# A two-helix minibinder for a MazG-like domain

The target was the putative catalytic core domain of a MazG-type NTP pyrophosphohydrolase.

Target sequence: MSDCSSDIRARRRSVEVGSVAVFPDAKADKDQARKILEEAAEAFGAWQRYASDVETGEGMGFPRHARVTGSFDDLADELADVVTACMNMACAIGIVDFTARMEECAKRNRTRGRM

Starting binder, 74 residues: SEEKFLEKKKKYREKKKKWRKEQDEIYKKFKKDLEGLDDGSDSKEIKKIFRKFIKDMDEAQEKYLEAVKKVEKQ

The predicted pose of the binder on its target:
Amino acid sequence: MSDCSSDIRARRRSVEVGSVAVFPDAKADKDQARKILEEAAEAFGAWQRYASDVETGEGMGFPRHARVTGSFDDLADELADVVTACMNMACAIGIVDFTARMEECAKRNRTRGRM
Amino acid sequence: SEEKFLEKKKKYREKKKKWRKEQDEIYKKFKKDLEGLDDGSDSKEIKKIFRKFIKDMDEAQEKYLEAVKKVEKQ
Repeated sequence: MSDCSSDIRARRRSVEVGSVAVFPDAKADKDQARKILEEAAEAFGAWQRYASDVETGEGMGFPRHARVTGSFDDLADELADVVTACMNMACAIGIVDFTARMEECAKRNRTRGRM
Repeated sequence: SEEKFLEKKKKYREKKKKWRKEQDEIYKKFKKDLEGLDDGSDSKEIKKIFRKFIKDMDEAQEKYLEAVKKVEKQ
């Protein structure tokens, strides 16, 4: 892959999340850890549905956006649920500003060439 | 014809709905398996639960895709 693209170096792509709501009953316990796994599994299923909608029906002339709007929204919602479950655990263990953790994560990925 | 197109569209929706229900049942079993883990469970037990979940989900998807291919041939 060419490394001479100014778009890659001039622009560090990110997704803005903002503040994530935390629930008053969130606890740093096994149930919260299990909820993270459960939401990740839901995201996998939502991904299957989205990917299948992208691939199926092309030969039948269905409009692309009509095929995927519902499954795109489902996938987006499950991703938000995964983030919510993770941040509720983070809050329960005393982290209220996750910025430093995300900055360190990004730094590790840049060092590994992933970014 | 428009009637044939609308009938195929209805069949697609019915197959998707059946697939979503099958995924929901697989997810229920996955949740039960996770709840059955004890406090000493290691990553191998969790990995086995995930491998079965993914296998069941892939098989359900394959059934759906085969059903869709039959609708496309009509």

The binder's two helices lay along a largely helical stretch of the target, from Lys30 to Phe62. Small target residues such as Ala41 and Gly45 left room for binder side chains, while Gln48, Arg49 and Ser52 offered hydrogen bonds. All structures here were modelled, so every effect on binding is a prediction rather than a measurement. Edited residues always belong to the binder, and their contact partners to the target.

## Around target Phe44 and Gln48

Design 1 combined Asp38Phe, Ile54Leu and Met57Ala. Asp38 had made a backbone hydrogen bond with target Lys30, and the other two had rested on Phe44. The predicted effect on binding was neutral, so the starting design stayed. Phe38 only grazed Lys30, but Leu54 and Ala57 still reached Phe44, and Ala57 added a backbone hydrogen bond with Gln48. Gains and losses may have balanced.

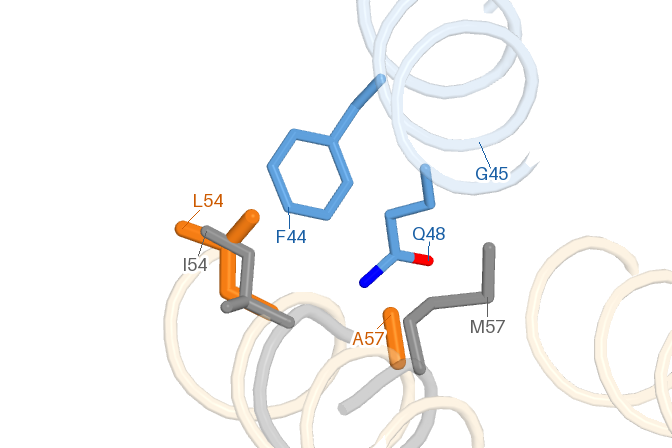
Met57Ala and Ile54Leu beside target Phe44, Gly45 and Gln48, with old side chains gray, new ones orange and target residues blue. Each close-up shows one of several predicted models, with close polar atoms joined by dashes; the description keeps to bonds found in a majority of the models.

Design 2 carried Phe5Tyr, Trp19Gln and Gln61Tyr. Phe5 had touched target Phe62, Trp19 had covered Gln48, Arg49 and Ser52, and Gln61 had hydrogen-bonded to Ser52. In the model, these edits appeared to impair binding severely. No reliable pose emerged, leaving the cause unclear.

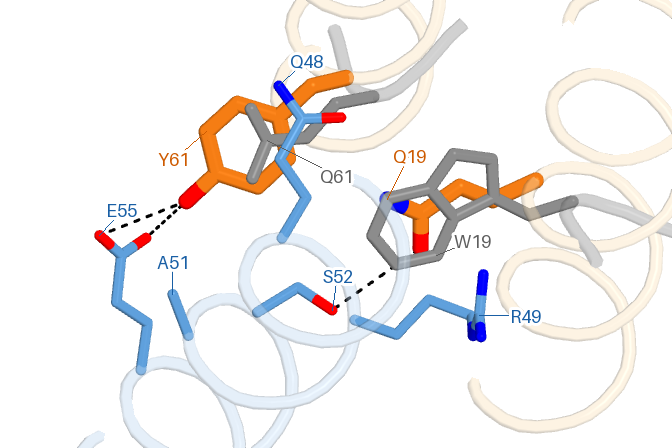
Gln61Tyr and Trp19Gln near target Gln48, Arg49 and Ser52.

Design 3 tried Leu37Phe, Gln61Lys and Leu65Val. Leu37 had made a backbone hydrogen bond with target Lys30, Gln61 had engaged Gln48 and Ser52, and Leu65 had brushed Ser52 and Thr56. Modelling suggested poorer binding. Phe37 kept its bond, but Lys61 lost the one to Ser52 and Val65 lost steady contact. Lysine probably could not stand in for the glutamine amide.

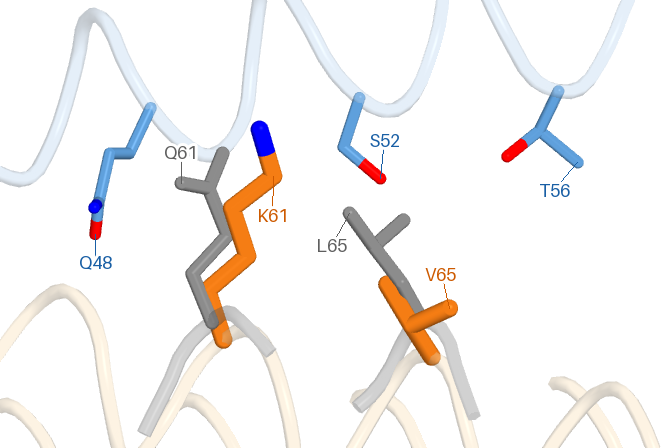
Gln61Lys and Leu65Val with target Gln48, Ser52 and Thr56.

Design 4 introduced Arg20Lys, Ile54Leu and Val68Leu. Arg20 had lain against target Arg49 and formed a salt bridge with Asp74, Ile54 had touched Phe44, and Val68 had touched Thr56. The predicted verdict was destabilizing for binding. Leu54 held its contact, but Lys20 lost the bridge while staying near the like-charged Arg49, and Leu68 slipped off Thr56. Either loss could have contributed.

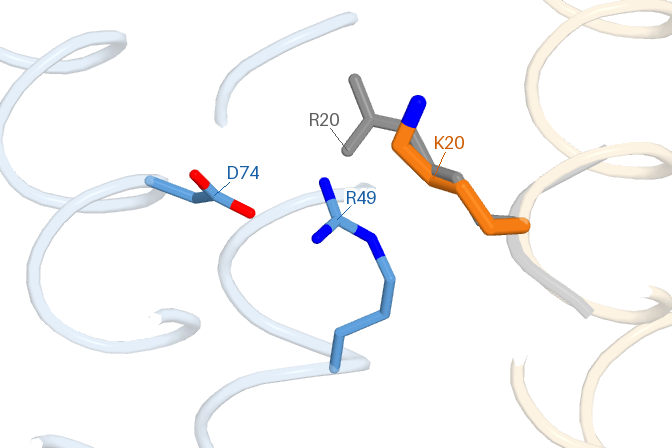
Arg20Lys with target Arg49 and Asp74.

Design 5 applied Trp19Phe, Met57Ala and Asp58Glu. Trp19 had covered target Gln48, Arg49 and Ser52, Met57 had touched Phe44, and Asp58 had hydrogen-bonded to Gln48. The edits appeared to improve predicted binding, and this became the best design so far and the basis for further edits.

Phe19 and Glu58 made only light contact, while Ala57 kept Phe44 and formed a backbone hydrogen bond with Gln48. Binder Gln23, Tyr27 and Gln61 gained hydrogen bonds to the Gly45 backbone, Glu42 and the Gln48 backbone, respectively. Less bulk may have let the helices settle closer, although Met57Ala had brought no net gain within design 1.

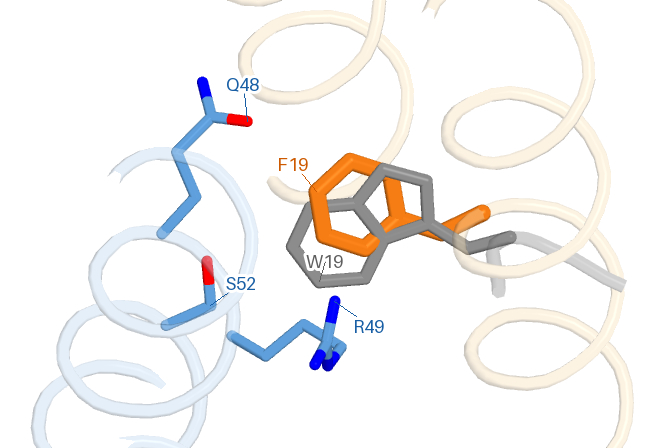
Trp19Phe beside target Gln48, Arg49 and Ser52.

## The two ends of the site

Design 6 combined Leu6Ala, Glu35Lys and Asp42Thr. Only Glu35 had made steady contact, lying on target Arg34 near the like-charged Glu38. Modelling suggested essentially unchanged binding, and design 5 was retained. Lys35 still touched Arg34, perhaps trading one repulsion for another, while Ala6 and Thr42 stayed off the interface.

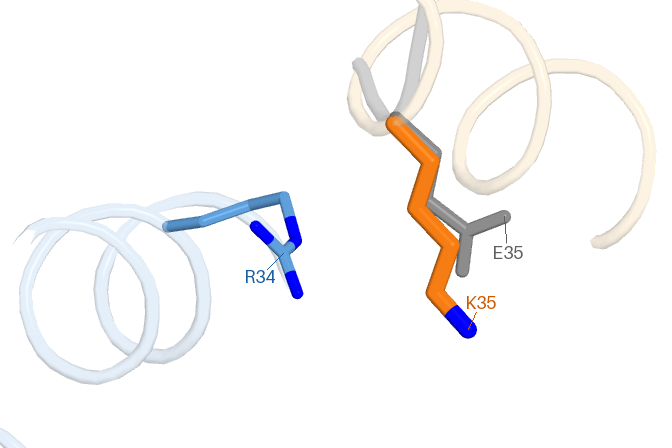
Glu35Lys beside target Arg34.

Design 7 carried Ala57Leu, Gln61Met and Glu72Arg. Ala57 had contacted target Phe44 and Gln48, Gln61 had hydrogen-bonded to Gln48 and Ser52, and Glu72 had rested on Gly59 and Met60. The set was predicted to destabilize binding. Leu57 kept its contacts and Arg72 added a hydrogen bond to the Gly59 backbone, but Met61 made only packing contacts. Losing the amide was again a plausible cost.

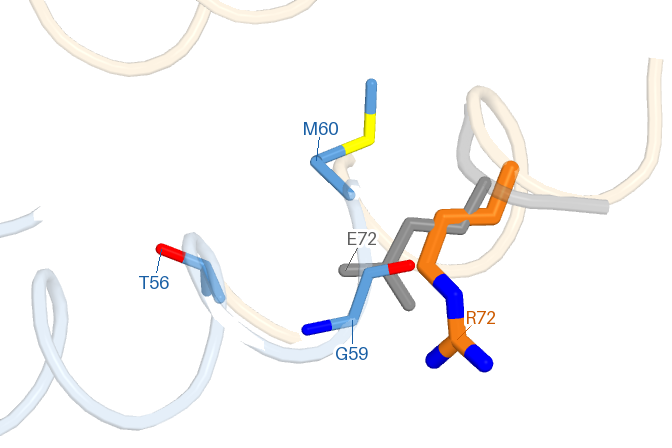
Glu72Arg with target Thr56, Gly59 and Met60.

Design 8 tried Tyr12Phe, Gln23Asp and Ile54Val. Tyr12 had hydrogen-bonded to target Thr56 and touched Phe62, Gln23 had hydrogen-bonded to Gly45, Gln48 and Arg49, and Ile54 had touched Phe44. Computed binding appeared greatly impaired. Val54 still reached Phe44, but Phe12 merely leaned on Thr56, and Asp23 exchanged its network for a salt bridge with Arg49. The charge pair probably could not repay the lost hydrogen bonds.

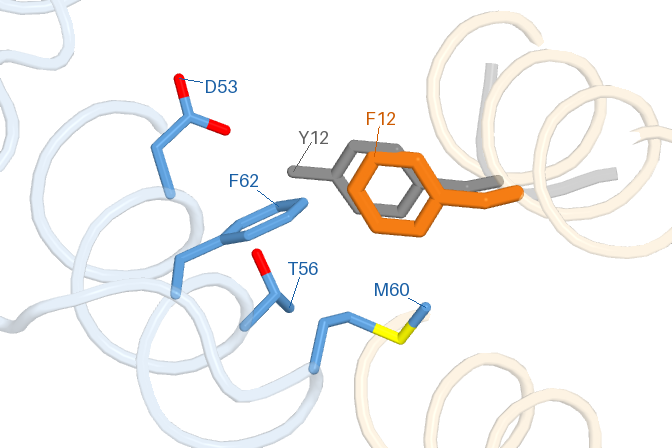
Tyr12Phe with target Asp53, Thr56, Met60 and Phe62.

Design 9 introduced Phe5Leu, Phe19Ile and Leu37Met. Phe5 had rested on target Phe62, Phe19 had skimmed Gln48, Arg49 and Ser52, and Leu37 had grazed Lys30. Modelling suggested far poorer binding. Without a dependable pose the cause was uncertain, though both this design and design 2 had removed the ring at position 19.

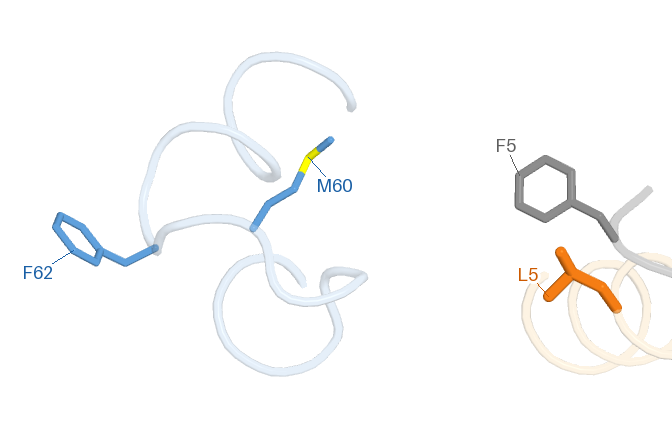
Phe5Leu near target Met60 and Phe62.

## Around target Leu37 and Ala41

Design 10 applied Asp38Phe, Phe53Tyr and Glu72Leu. Asp38 had by then no steady contact, Phe53 had lain on target Ala41 and Phe44, and Glu72 on Gly59 and Met60. The predicted verdict was stabilizing for binding, and this replaced design 5 as the best design so far.

Tyr53 left Phe44 but hydrogen-bonded to the Ala41 backbone, Leu72 covered Gly59 and Met60, and Phe38 brushed Lys30. Binder Gln61 also gained a hydrogen bond to Gln48. A hydroxyl reaching exposed backbone and a nonpolar neighbor for methionine both made chemical sense, but neither was tested alone.

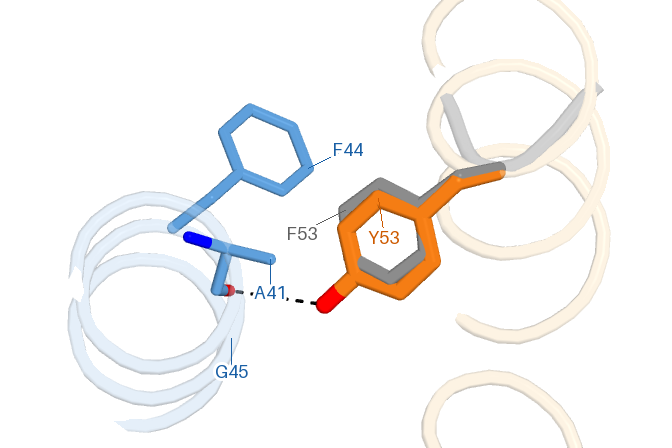
Phe53Tyr with target Ala41, Phe44 and Gly45.

Design 11 combined Phe5Met, Arg20Glu and Phe50Tyr, whose original residues had touched target Phe62, Arg49 and Leu37, respectively. The model showed no apparent effect on binding, so design 10 stayed. Met5 only grazed Met60, Glu20 lay on Arg49 without like-charge repulsion, and Tyr50 hydrogen-bonded to the backbone of Leu37 and Ala41. These gains may have offset the lost Phe62 contact.

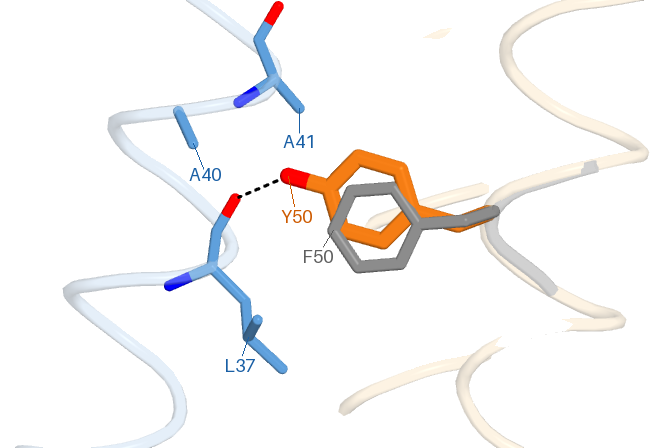
Phe50Tyr with target Leu37, Ala40 and Ala41.

Design 12 carried Lys16Leu, Leu34Tyr and Tyr64Arg. Lys16 had formed a salt bridge with target Asp53, Leu34 had nestled against Arg34 and Leu37, and Tyr64 had covered Ser52 and Thr56. Modelling suggested much weaker binding. The binder could not be placed with confidence, so a broken bridge, crowding at position 34 and a lost ring all remained possible causes.

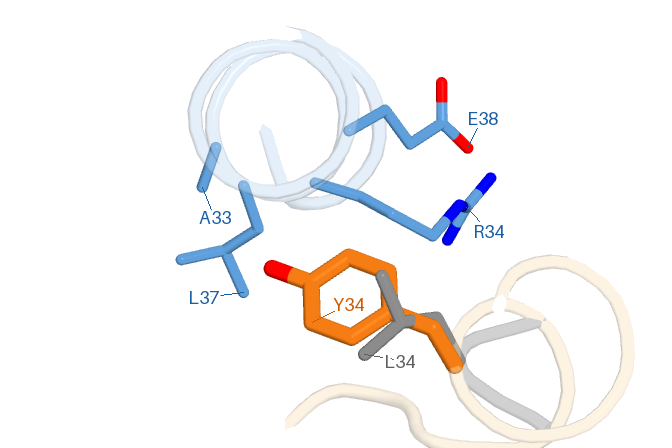
Leu34Tyr, laid onto the earlier design's pose, with target Ala33, Arg34, Leu37 and Glu38.

## The face of helix 1

Design 13 tried Gln23His, Phe30Asn and Phe38Arg. Gln23 had hydrogen-bonded to target Gly45, Gln48 and Arg49, Phe30 had covered Ala41, and Phe38 had brushed Lys30. The edits were predicted to destabilize binding. His23 kept the bonds to Gln48 and Arg49 but not to the Gly45 backbone, Asn30 scarcely reached Ala41, and Arg38 had no steady partner. Binder Tyr27 also left Ala41, so thinner cover there probably mattered.

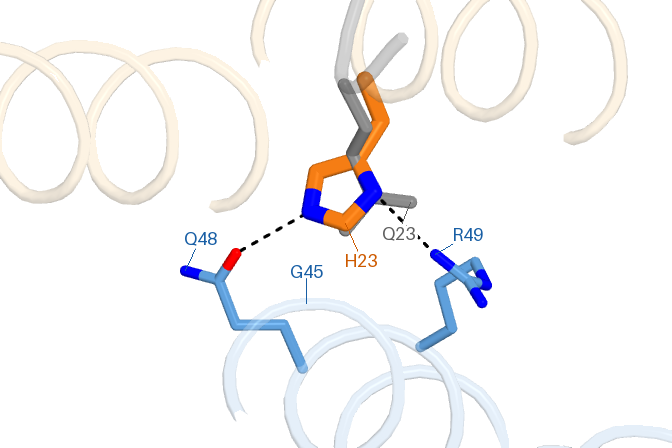
Gln23His with target Gly45, Gln48 and Arg49.

Design 14 introduced Tyr12Thr, Tyr27Phe and Phe30Tyr. Tyr12 had hydrogen-bonded to target Thr56 and touched Met60 and Phe62, Tyr27 had lain on Ala41 and Glu42, and Phe30 on Ala41. Predicted binding appeared severely impaired. Both rings kept their packing, and Tyr30 added a hydrogen bond to the Leu37 backbone, but Thr12 only grazed Met60. Binder Phe50 also lost Leu37. Shortening position 12 was the likeliest cost.

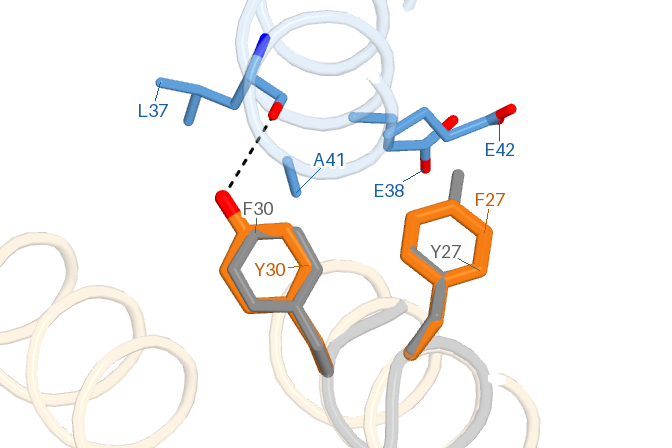
Tyr27Phe and Phe30Tyr with target Leu37, Glu38, Ala41 and Glu42.

Design 15 applied Tyr27Leu, Asp39Asn and Phe50Tyr. Tyr27 had lain on target Ala41 and Glu42, Asp39 had grazed Lys30, and Phe50 had touched Leu37. Modelling suggested poorer binding. Those contacts persisted, Tyr50 hydrogen-bonded to the Leu37 backbone, and binder Lys31 gained a salt bridge with Glu42. The contacts did not explain the decline.

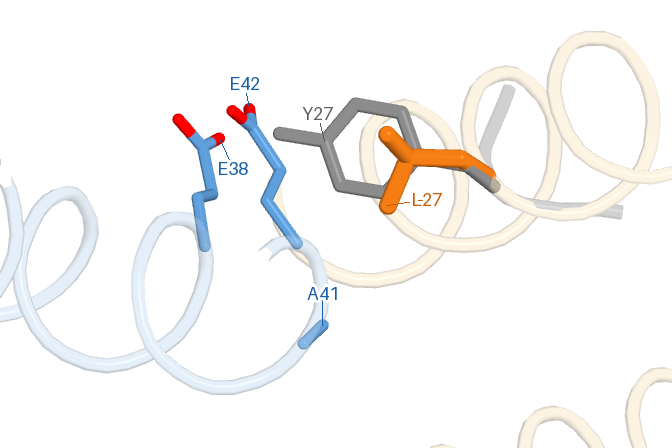
Tyr27Leu with target Glu38, Ala41 and Glu42.

Design 16 combined Lys9Val, Tyr12Lys and Tyr27Leu. Lys9 had brushed target Met60, Tyr12 had spanned Thr56, Met60 and Phe62, and Tyr27 had covered Ala41 and Glu42. The predicted verdict was destabilizing for binding. Leu27 kept its partners, but Val9 lost contact and Lys12 only skimmed Thr56. This again pointed to Tyr12, though Tyr27Leu may have shared the cost.

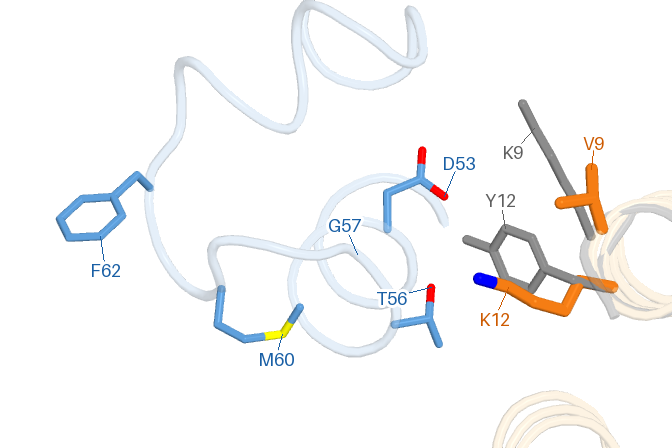
Tyr12Lys and Lys9Val with target Thr56, Met60 and Phe62.

## The resulting complex

Design 10 was the best overall, with a confidently modelled interface and far better predicted binding than the start. It carried Trp19Phe, Asp38Phe, Phe53Tyr, Met57Ala, Asp58Glu and Glu72Leu.

Final binder: SEEKFLEKKKKYREKKKKFRKEQDEIYKKFKKDLEGLFDGSDSKEIKKIFRKYIKDAEEAQEKYLEAVKKVLKQ

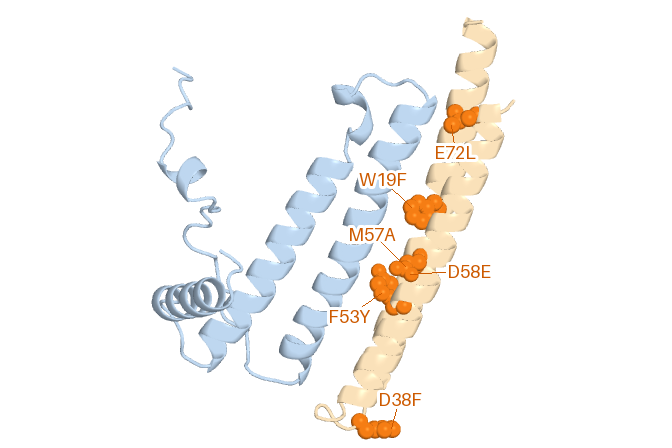
The whole final complex, with the target pale blue, the binder pale orange and side chains that differ from the start as orange spheres.

## What the target wants

Because edits came in groups, each preference is an inference. At the center, the predictions favor glutamine at binder positions 23 and 61, hydrogen-bonding to target Gly45, Gln48, Arg49 and Ser52. They favor tyrosine at 12, whose ring and hydroxyl together serve Thr56, Met60 and Phe62. Every design that replaced one of these three fared worse.

Over target Ala41, the models favor binder Tyr27, Phe30 and Tyr53, the last also bonding to the backbone. Nonpolar side chains suit the flanks: binder Leu34 and Phe50 on target Leu37, Ile54 and a small Ala57 on Phe44, Val68 on Thr56, and Leu72 on Met60. Binder Lys16, paired with target Asp53, and a ring at position 19 are worth keeping, while positions 5, 6, 20, 35 and 42 appear more tolerant.

The predictions argue against shrinking the rings at 12, 27 and 30, and against giving up the central hydrogen bonds for a salt bridge or for packing alone.